Researcher: The target is a response regulator receiver protein from Novosphingobium: MERTTPTVLVIDDVAEIVEELLTLLSLREISATGAHSLDGAIGALENAPQIRVIACDVRLGKESGFDICDRIRTHPRLKARNFAYIFISGDPMRLNQASHLPKHSILTKPVEPRALIELLREKLDAMRTIG

The starting binder is a nanobody, numbered sequentially rather than by an antibody scheme: QVQLVESGGGLVQAGGSLRLSCAASGYTDSIAAMGWFRQAPGKEREGVAAMRLKDGRPLYADSVKGRFTISRDKGKNTVYLQMDSLKPEDTATYYCAALIPDSPSYFKWHWGQGTQVTVSS

This is the structural model for those sequences.
């Protein structure tokens, strides 16, 4: 039985990276889930309505992590949700492809875990509604 | 299916110690990490300690570092939480948790039923 509501989704095609990040985030008061493909990411988003921040490796095997944005935009239910995006890239030249994407942040590899955690907290705070 | 069974909770005076145990059984080959979470009344559940089973290195929340020790039996899916120098603010329900790929699509934590730890002043 799941007793936490994730607010962050981590996407990387290397399962061991996802495992490491989820373990670390659980101890830093960031509730997260993970996926290793775009299909898996969509499934995770459908199952976790409180996710507000997506941290995604740009390269997901043969797929581009940037495609998550189009998948969400065209999805019948996810298109109504708002997300903050963090893209993680090892190739600065691929960053030029981000000009048509929604507002996002970019982290260049190698990524220090503390830098990712700080950016995640910043995005989560910015997504909170002050009523 | 994975079953998680916690034991070792109870009532203890501040400054005392308790040792929690968690045994995983069933389909355990896919467990990537095991750990402990806790929830006090009126608060959100928080991570306490965890370790990836692949490398066995422990990780701790700042609030328990130096007082709690996570360990495991090598070759078994059993983890322990040694809790020393307990404080009243450690009072909570403690849950064993396992990080398991729920499908080829994503990962999520699976929880035990919880065991109560109460620290009196």
């Amino acid at each position: 039985m799941e007793r936490t509501t994730p607010t962050v989704l981590v996407i990387d095609d290397v399962a061991e990276i996802v495992e490491e990040l989820l373990t670390l985030l659980s101890l830093r008061e960031i509730s997260a889930t993970g996926a290793h493909s775009l299909d898996g990411a969509i499934g995770a988003l459908e199952n976790a309505p409180q996710i507000r921040v997506i941290a995604c490796d740009v390269r997901l095997g043969k797929e581009s992590g940037f495609d998550i944005c189009d998948r969400i935009r065209t999805h019948p239910r996810l298109k109504a949700r708002n997300f903050a995006y963090i893209f993680i890239s090892g190739d600065p030249m691929r960053l030029n492809q981000a000009s048509h994407l929604p507002k996002h942040s970019i982290l260049t590899k190698p990524v220090e875990p503390r830098a990712l955690i700080e950016l995640l907290r910043e995005k989560l705070d910015a997504m909170r509604t002050i009523g | 299916q994975v079953q998680l069974v916690e034991s070792g909770g109870g009532l203890v005076q501040a400054g005392g110690s308790l040792r929690l145990s968690c045994a995983a059984s069933g389909y355990t080959d896919s467990i990537a990490a095991m750990g402990w979470f806790r929830q006090a009344p009126g608060k959100e559940r928080e991570g306490v300690a965890a370790m990836r089973l692949k490398d066995g290195r422990p990780l701790y929340a700042d609030s328990v570092k130096g007082r709690f020790t996570i360990s495991r039996d090598k070759g078994k899916n059993t983890v322990y939480l040694q809790m020393d120098s307990l404080k009243p603010e450690d009072t909570a329900t403690y849950y064993c948790a396992a990080l398991i790929p729920d499908s080829p699509s994503y990962f999520k934590w699976h929880w035990g039923q919880g065991t109560q730890v109460t620290v009196s002043s």

Where do they meet?

Modeller: Every structure and binding outcome here comes from computation, with no measurement behind it. The nanobody lies along a target helix that presents acidic Glu16, Glu19 and Glu20, followed by Leu22, Thr23, Ser26 and Leu27. Its third binding loop, CDR3, also reaches the neighbouring target strand at Thr33 and Gly34 and a second helix carrying Gly43, Ala44 and Asn47. The replacements we discuss are all in the binder, each compared with the incumbent, the best design up to that point.

Researcher: What does Phe107Leu do in CDR3?

Modeller: Computed binding goes up, and this variant becomes the incumbent. The phenylalanine touches target Ala15, Val18, Glu19, Leu22 and His36. Leucine settles against Glu19, Leu22 and Gly34, and the binder's backbone keeps its hydrogen bonds to target Thr33 and Gly34. Nearby, binder Tyr106 gains packing against target Asn47, while binder Arg45 loses contact with target Thr4. A smaller hydrophobic side chain may fit more comfortably between helix and strand, even though it reaches less of the surface.

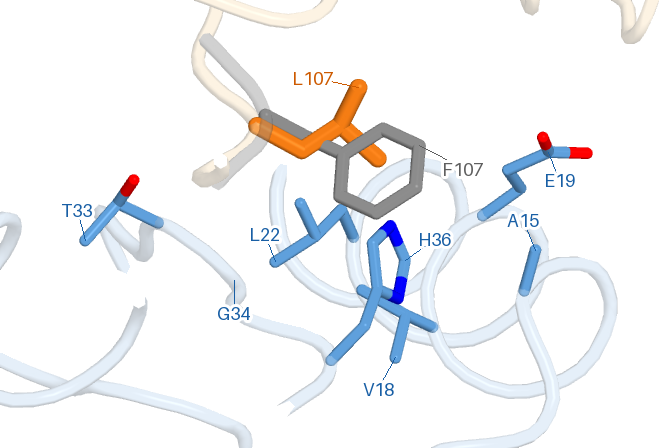
Phe107Leu, with the old side chain in gray, the new one in orange, and target residues including Glu19, Leu22, Gly34 and His36 in blue. Each close-up shows one of several predicted models, with close polar atoms joined by dashes; some don't hold up in repeat predictions, and the text doesn't count them.

Researcher: How about Arg52Gly+Leu59Glu+Leu107Val?

Modeller: The modelled interaction gets much weaker, so the incumbent stays. No reliable pose emerges, which leaves only the old contacts to reason from. In CDR2, Arg52 forms salt bridges with target Glu19 and Glu20, which glycine cannot make, and Leu59 rests on target Leu27, where glutamate would put a charge against a hydrophobic side chain. Valine also shortens the reach of binder position 107. Any of these could contribute.

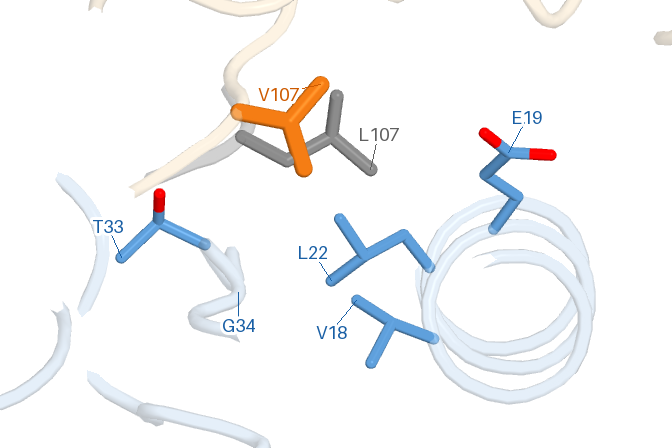
Leu107Val beside target Val18, Glu19, Leu22, Thr33 and Gly34.

Researcher: And Tyr106Leu+Leu107Met+Trp109Phe, all in CDR3?

Modeller: Computed binding drops sharply, and the variant, which cannot be placed with confidence, is set aside. In the incumbent, Tyr106 lies across target Ala35, Gly43 and Ala44 and hydrogen-bonds to Asn47, while Trp109 covers target Ser26. The new residues are all hydrophobic, so that property alone seems insufficient, and shape or size probably matters.

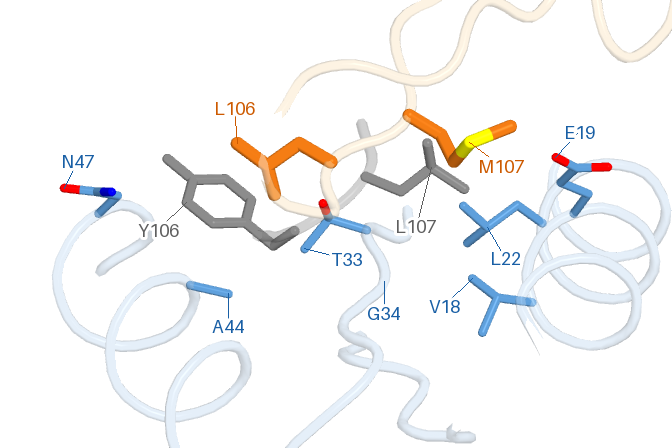
Tyr106Leu+Leu107Met with target residues including Leu22, Gly34, Ala44 and Asn47.

Researcher: What happens with Arg52Asn+Leu59Met+Tyr106Leu?

Modeller: The incumbent holds, because the modelled interaction becomes far weaker, with no dependable pose. Asparagine removes the positive charge facing target Glu19 and Glu20, methionine changes the side chain against target Leu27, and leucine lacks the ring and hydroxyl of tyrosine. Tyr106Leu is shared with the previous variant, making it a suspect, though neither variant isolates it.

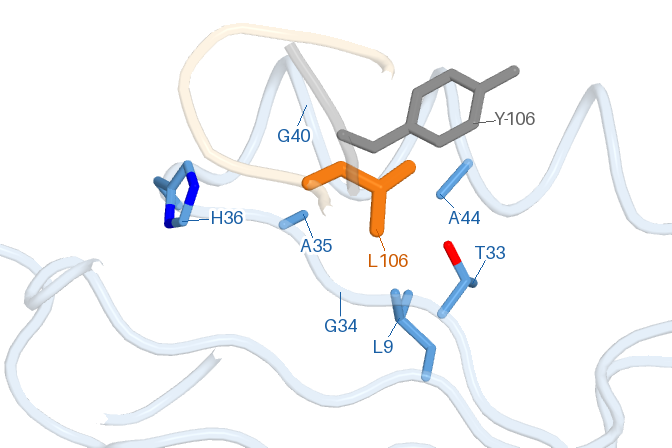
Tyr106Leu laid onto the incumbent's pose, near target Gly34, Ala35, Gly40 and Ala44.

Researcher: What about Ala32Lys+Ile100Thr+Ser105Gly?

Modeller: The modelled interaction gets stronger, and all three are carried forward. In CDR1, Lys32 touches target Glu19 as alanine did. Its charge may suit that acidic patch, although no salt bridge appears. In CDR3, position 100 has no persistent target contact with either residue, and position 105 goes from grazing target Ala35, His36 and Gly40 to grazing only Gly40. Binder Pro104 gains contact with target Gly43, while Tyr106 loses its hydrogen bond to target Asn47. The gain cannot be assigned to one replacement.

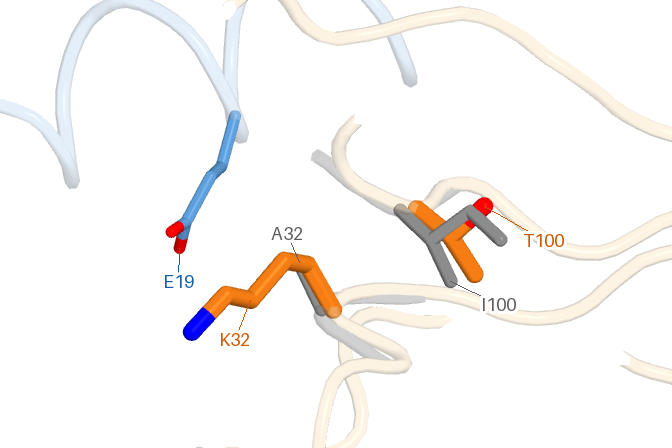
Ala32Lys+Ile100Thr, shown with target Glu19.

Researcher: How does Ala50Gln+Leu59Met+Trp109Ile fare?

Modeller: Computed binding goes down a long way, and none of these is kept. The incumbent's Ala50 and Leu59, both in CDR2, meet target Leu27, and its Trp109 meets target Ser26. Glutamine might crowd a space that suits alanine, and isoleucine cannot supply the broad face of tryptophan. Without a trustworthy pose, both explanations remain guesses.

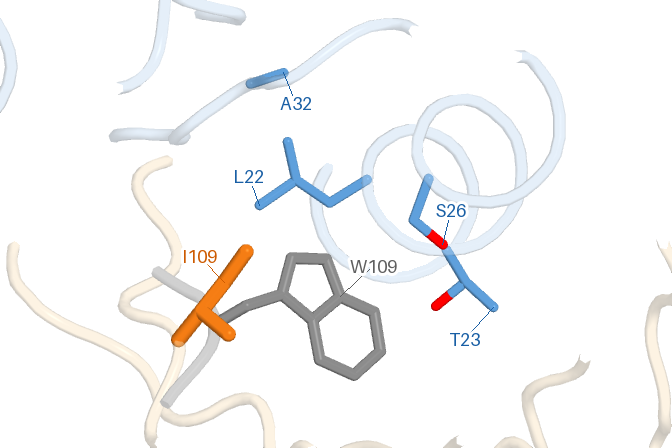
Trp109Ile laid onto the incumbent's pose, near target Leu22, Thr23, Ser26 and Ala32.

Researcher: What does Tyr106Lys do by itself?

Modeller: It makes the modelled interaction much weaker and is rejected. This one change is enough to leave the complex without a convincing pose. Tyrosine spreads over target Ala35, Gly43, Ala44 and Asn47, a patch of mostly small residues that can accommodate a flat ring. Lysine offers a thin, flexible chain with a charged tip. Since the incumbent already lacks the hydrogen bond to Asn47, the loss probably reflects missing ring packing or an unwelcome charge.

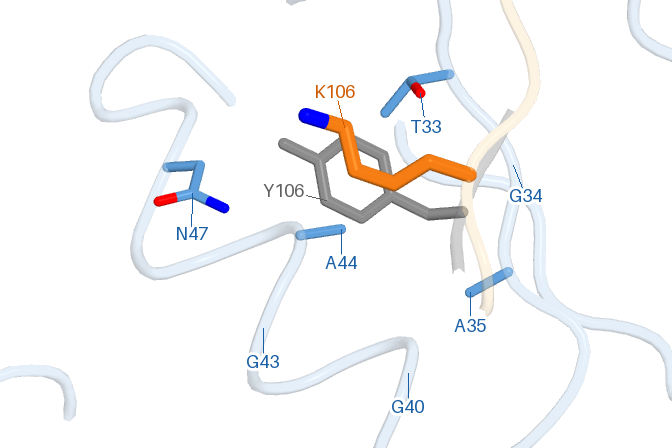
Tyr106Lys among target residues including Ala35, Gly43, Ala44 and Asn47.

Researcher: And Gly105Val+Tyr106Arg+Trp109Tyr?

Modeller: Computed binding falls steeply, leaving the incumbent in place. There is no reliable structure to inspect, but exchanging the ring at binder position 106 for a positive side chain echoes the lysine result. Valine also adds bulk and restricts the backbone near target Gly40, and tyrosine offers target Ser26 a smaller ring, so the blame may be shared.

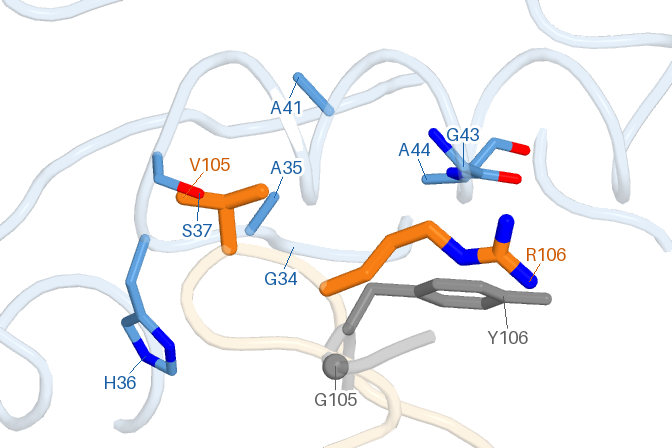
Gly105Val+Tyr106Arg laid onto the incumbent's pose, near target Ala35, His36, Gly43 and Ala44.

Researcher: What about Ser30Asn in CDR1?

Modeller: Computed binding is essentially unchanged, and serine stays. Neither residue makes lasting contact with the target, so exchanging one small polar side chain for another plausibly leaves the interface alone.

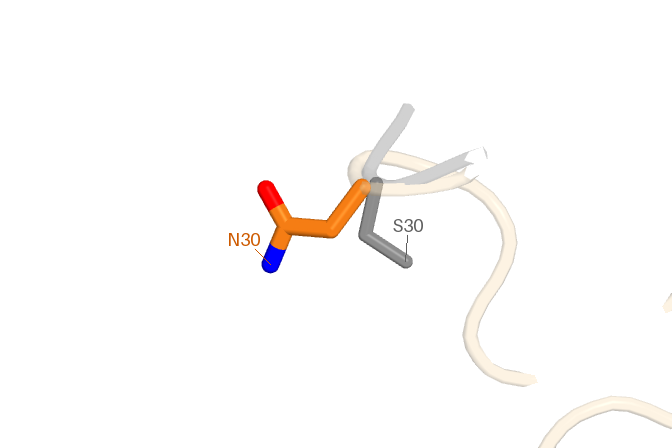
Ser30Asn, with no target residue close enough to be drawn.

Researcher: What comes of Pro101Leu in CDR3?

Modeller: Computed binding rises, giving a new incumbent. Proline has no stable contact, and leucine only brushes target His36. Elsewhere, binder Leu107 shifts its packing toward target Gly34 and off Leu22, and binder Pro104 loses target Gly43. These contacts do not clearly explain the gain. Removing proline's backbone constraint may let the loop settle differently.

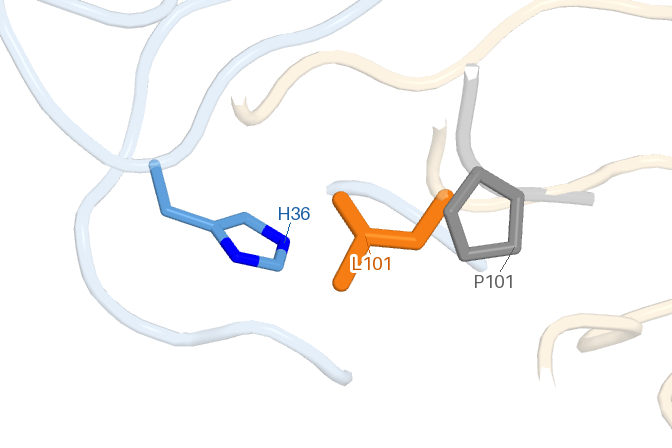
Pro101Leu beside target His36.

Researcher: How does Leu107Asn compare?

Modeller: The modelled interaction gets weaker, so leucine is retained. In the incumbent, it sits against target Gly34 and His36. Asparagine preserves the backbone hydrogen bonds to the target strand, touches Leu22 and Gly34, and adds a hydrogen bond to His36. Binder Leu101 and Trp111 also gain packing against target His36 and Arg3, respectively. One reading is that the new bond fails to repay the cost of taking a polar amide out of water and into a partly hydrophobic site.

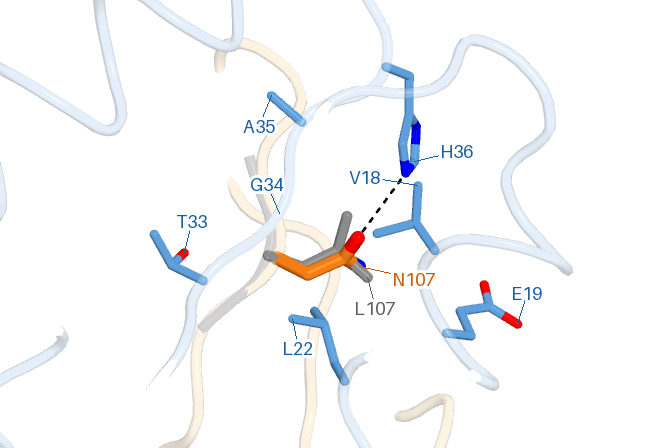
Leu107Asn with target residues including Leu22, Thr33, Gly34 and His36.

Researcher: And its neighbour, Lys108His?

Modeller: The modelled interaction stays about as strong, and the incumbent is unchanged. Lysine only skims target Thr33. Histidine instead rests against target Arg3 and hydrogen-bonds to it, while binder Trp111 picks up target Glu2. These contacts lie near the target's N-terminus, which may be too mobile for them to add much.

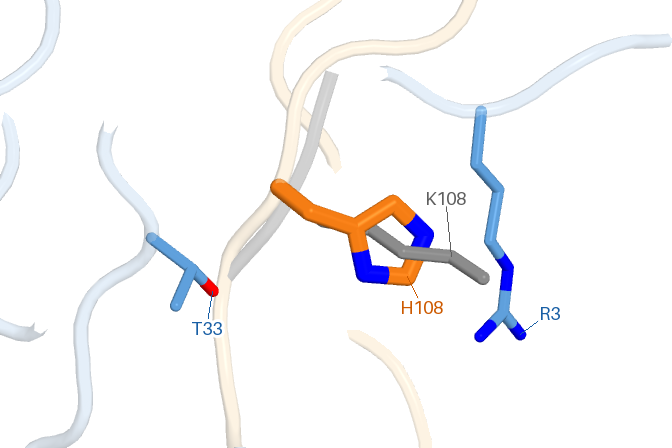
Lys108His with target Arg3 and Thr33.

Researcher: What does Lys54Arg do in CDR2?

Modeller: Computed binding holds level, so lysine remains. It already forms a salt bridge with target Glu16. Arginine bridges both Glu16 and Glu19, and binder Leu107 regains target Leu22, but binder Arg52 loses its own bridge to Glu19. The arginines appear to trade a partner, which could explain the lack of net gain.

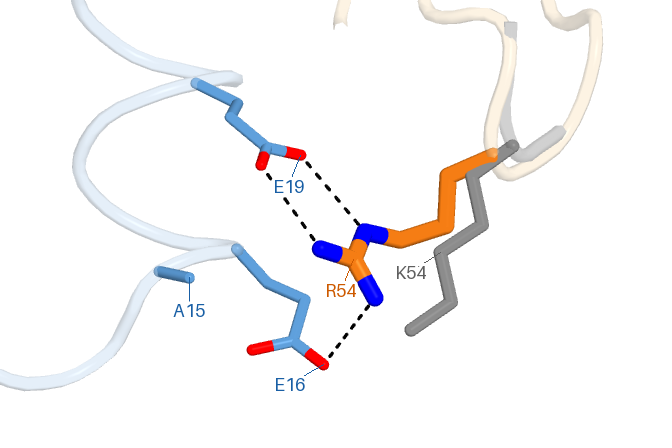
Lys54Arg near target Ala15, Glu16 and Glu19.

Researcher: How does Leu99Ile+Leu107Ser+Trp109Ser do in CDR3?

Modeller: Computed binding goes far down, and the incumbent stays. Its Leu99 rests on target Leu22, its Leu107 on target Gly34 and His36, and its Trp109 on target Ser26. The two serines remove much of that nonpolar surface, and isoleucine moves a branch closer to the backbone. Lost packing is a likely cause, but the variant's placement is too uncertain to confirm it, and the three effects cannot be separated.

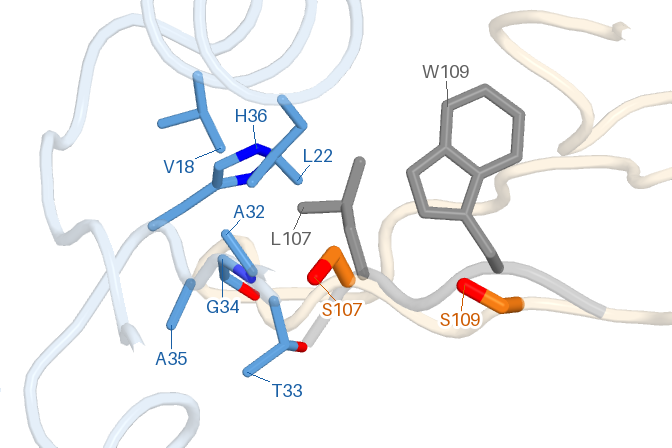
Leu107Ser+Trp109Ser laid onto the incumbent's pose, near target Leu22, Thr33, Gly34 and His36.

Researcher: What about Asp102Thr+Pro104Gly+Lys108His in the same loop?

Modeller: Together they make the modelled interaction stronger, and the variant becomes the incumbent. The contacts offer little explanation. Binder position 102 has no consistent partner before or after, position 104 goes from grazing target Asp39 and Gly40 to grazing only Gly40, and position 108 still just skims target Thr33. Lys108His alone is neutral, which points to the other replacements or to the combination. Shedding a negative charge near an acidic target, or loosening the loop, might help.

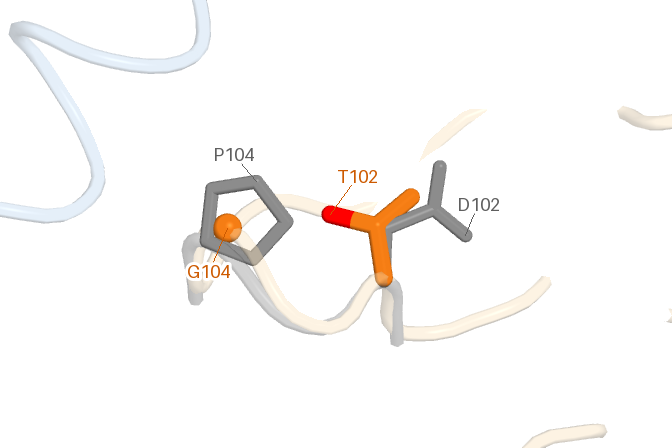
Asp102Thr+Pro104Gly, with no target residue close enough to be drawn.

Researcher: Which design is best overall?

Modeller: That last variant, whose computed binding is far above that of the starting nanobody. It carries Ala32Lys+Ile100Thr+Pro101Leu+Asp102Thr+Pro104Gly+Ser105Gly+Phe107Leu+Lys108His, and its interface is predicted with confidence. Its sequence is: QVQLVESGGGLVQAGGSLRLSCAASGYTDSIKAMGWFRQAPGKEREGVAAMRLKDGRPLYADSVKGRFTISRDKGKNTVYLQMDSLKPEDTATYYCAALTLTSGGYLHWHWGQGTQVTVSS

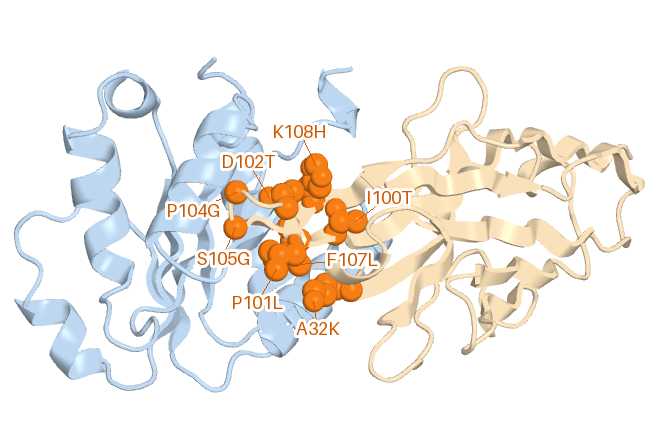
The whole final complex, with the target in pale blue, the binder in pale orange, and the side chains that differ from the start as orange spheres.

Researcher: So what does this target want from a binder?

Modeller: The predictions favor a CDR3 that lays Tyr106 over target Gly43, Ala44 and Asn47 and hydrogen-bonds the backbone of position 107 to target Thr33 and Gly34. A medium-sized hydrophobic side chain seems to suit that position, where leucine does better than phenylalanine or asparagine. These two binder positions have the most direct support, from single replacements.

Along the first target helix, the favored design meets Glu16, Glu19 and Glu20 with positive side chains, binder Lys32, Arg52, Lys54 and Arg57. Further along it uses nonpolar ones, with Leu99 on target Leu22, Leu59 on target Thr23 and Leu27, and Phe37 and Trp109 on target Ser26. Every variant that replaces binder Arg52, Leu59 or Trp109 loses much of its computed binding, though always alongside other changes. At the edge of the interface, the predictions favor a CDR3 with fewer prolines and more glycines, perhaps through an effect on loop shape.

They argue against a positive charge at binder position 106, a small polar residue at 107, and changing several central contacts at once. An extra hydrogen bond or salt bridge does not by itself ensure a stronger modelled interaction.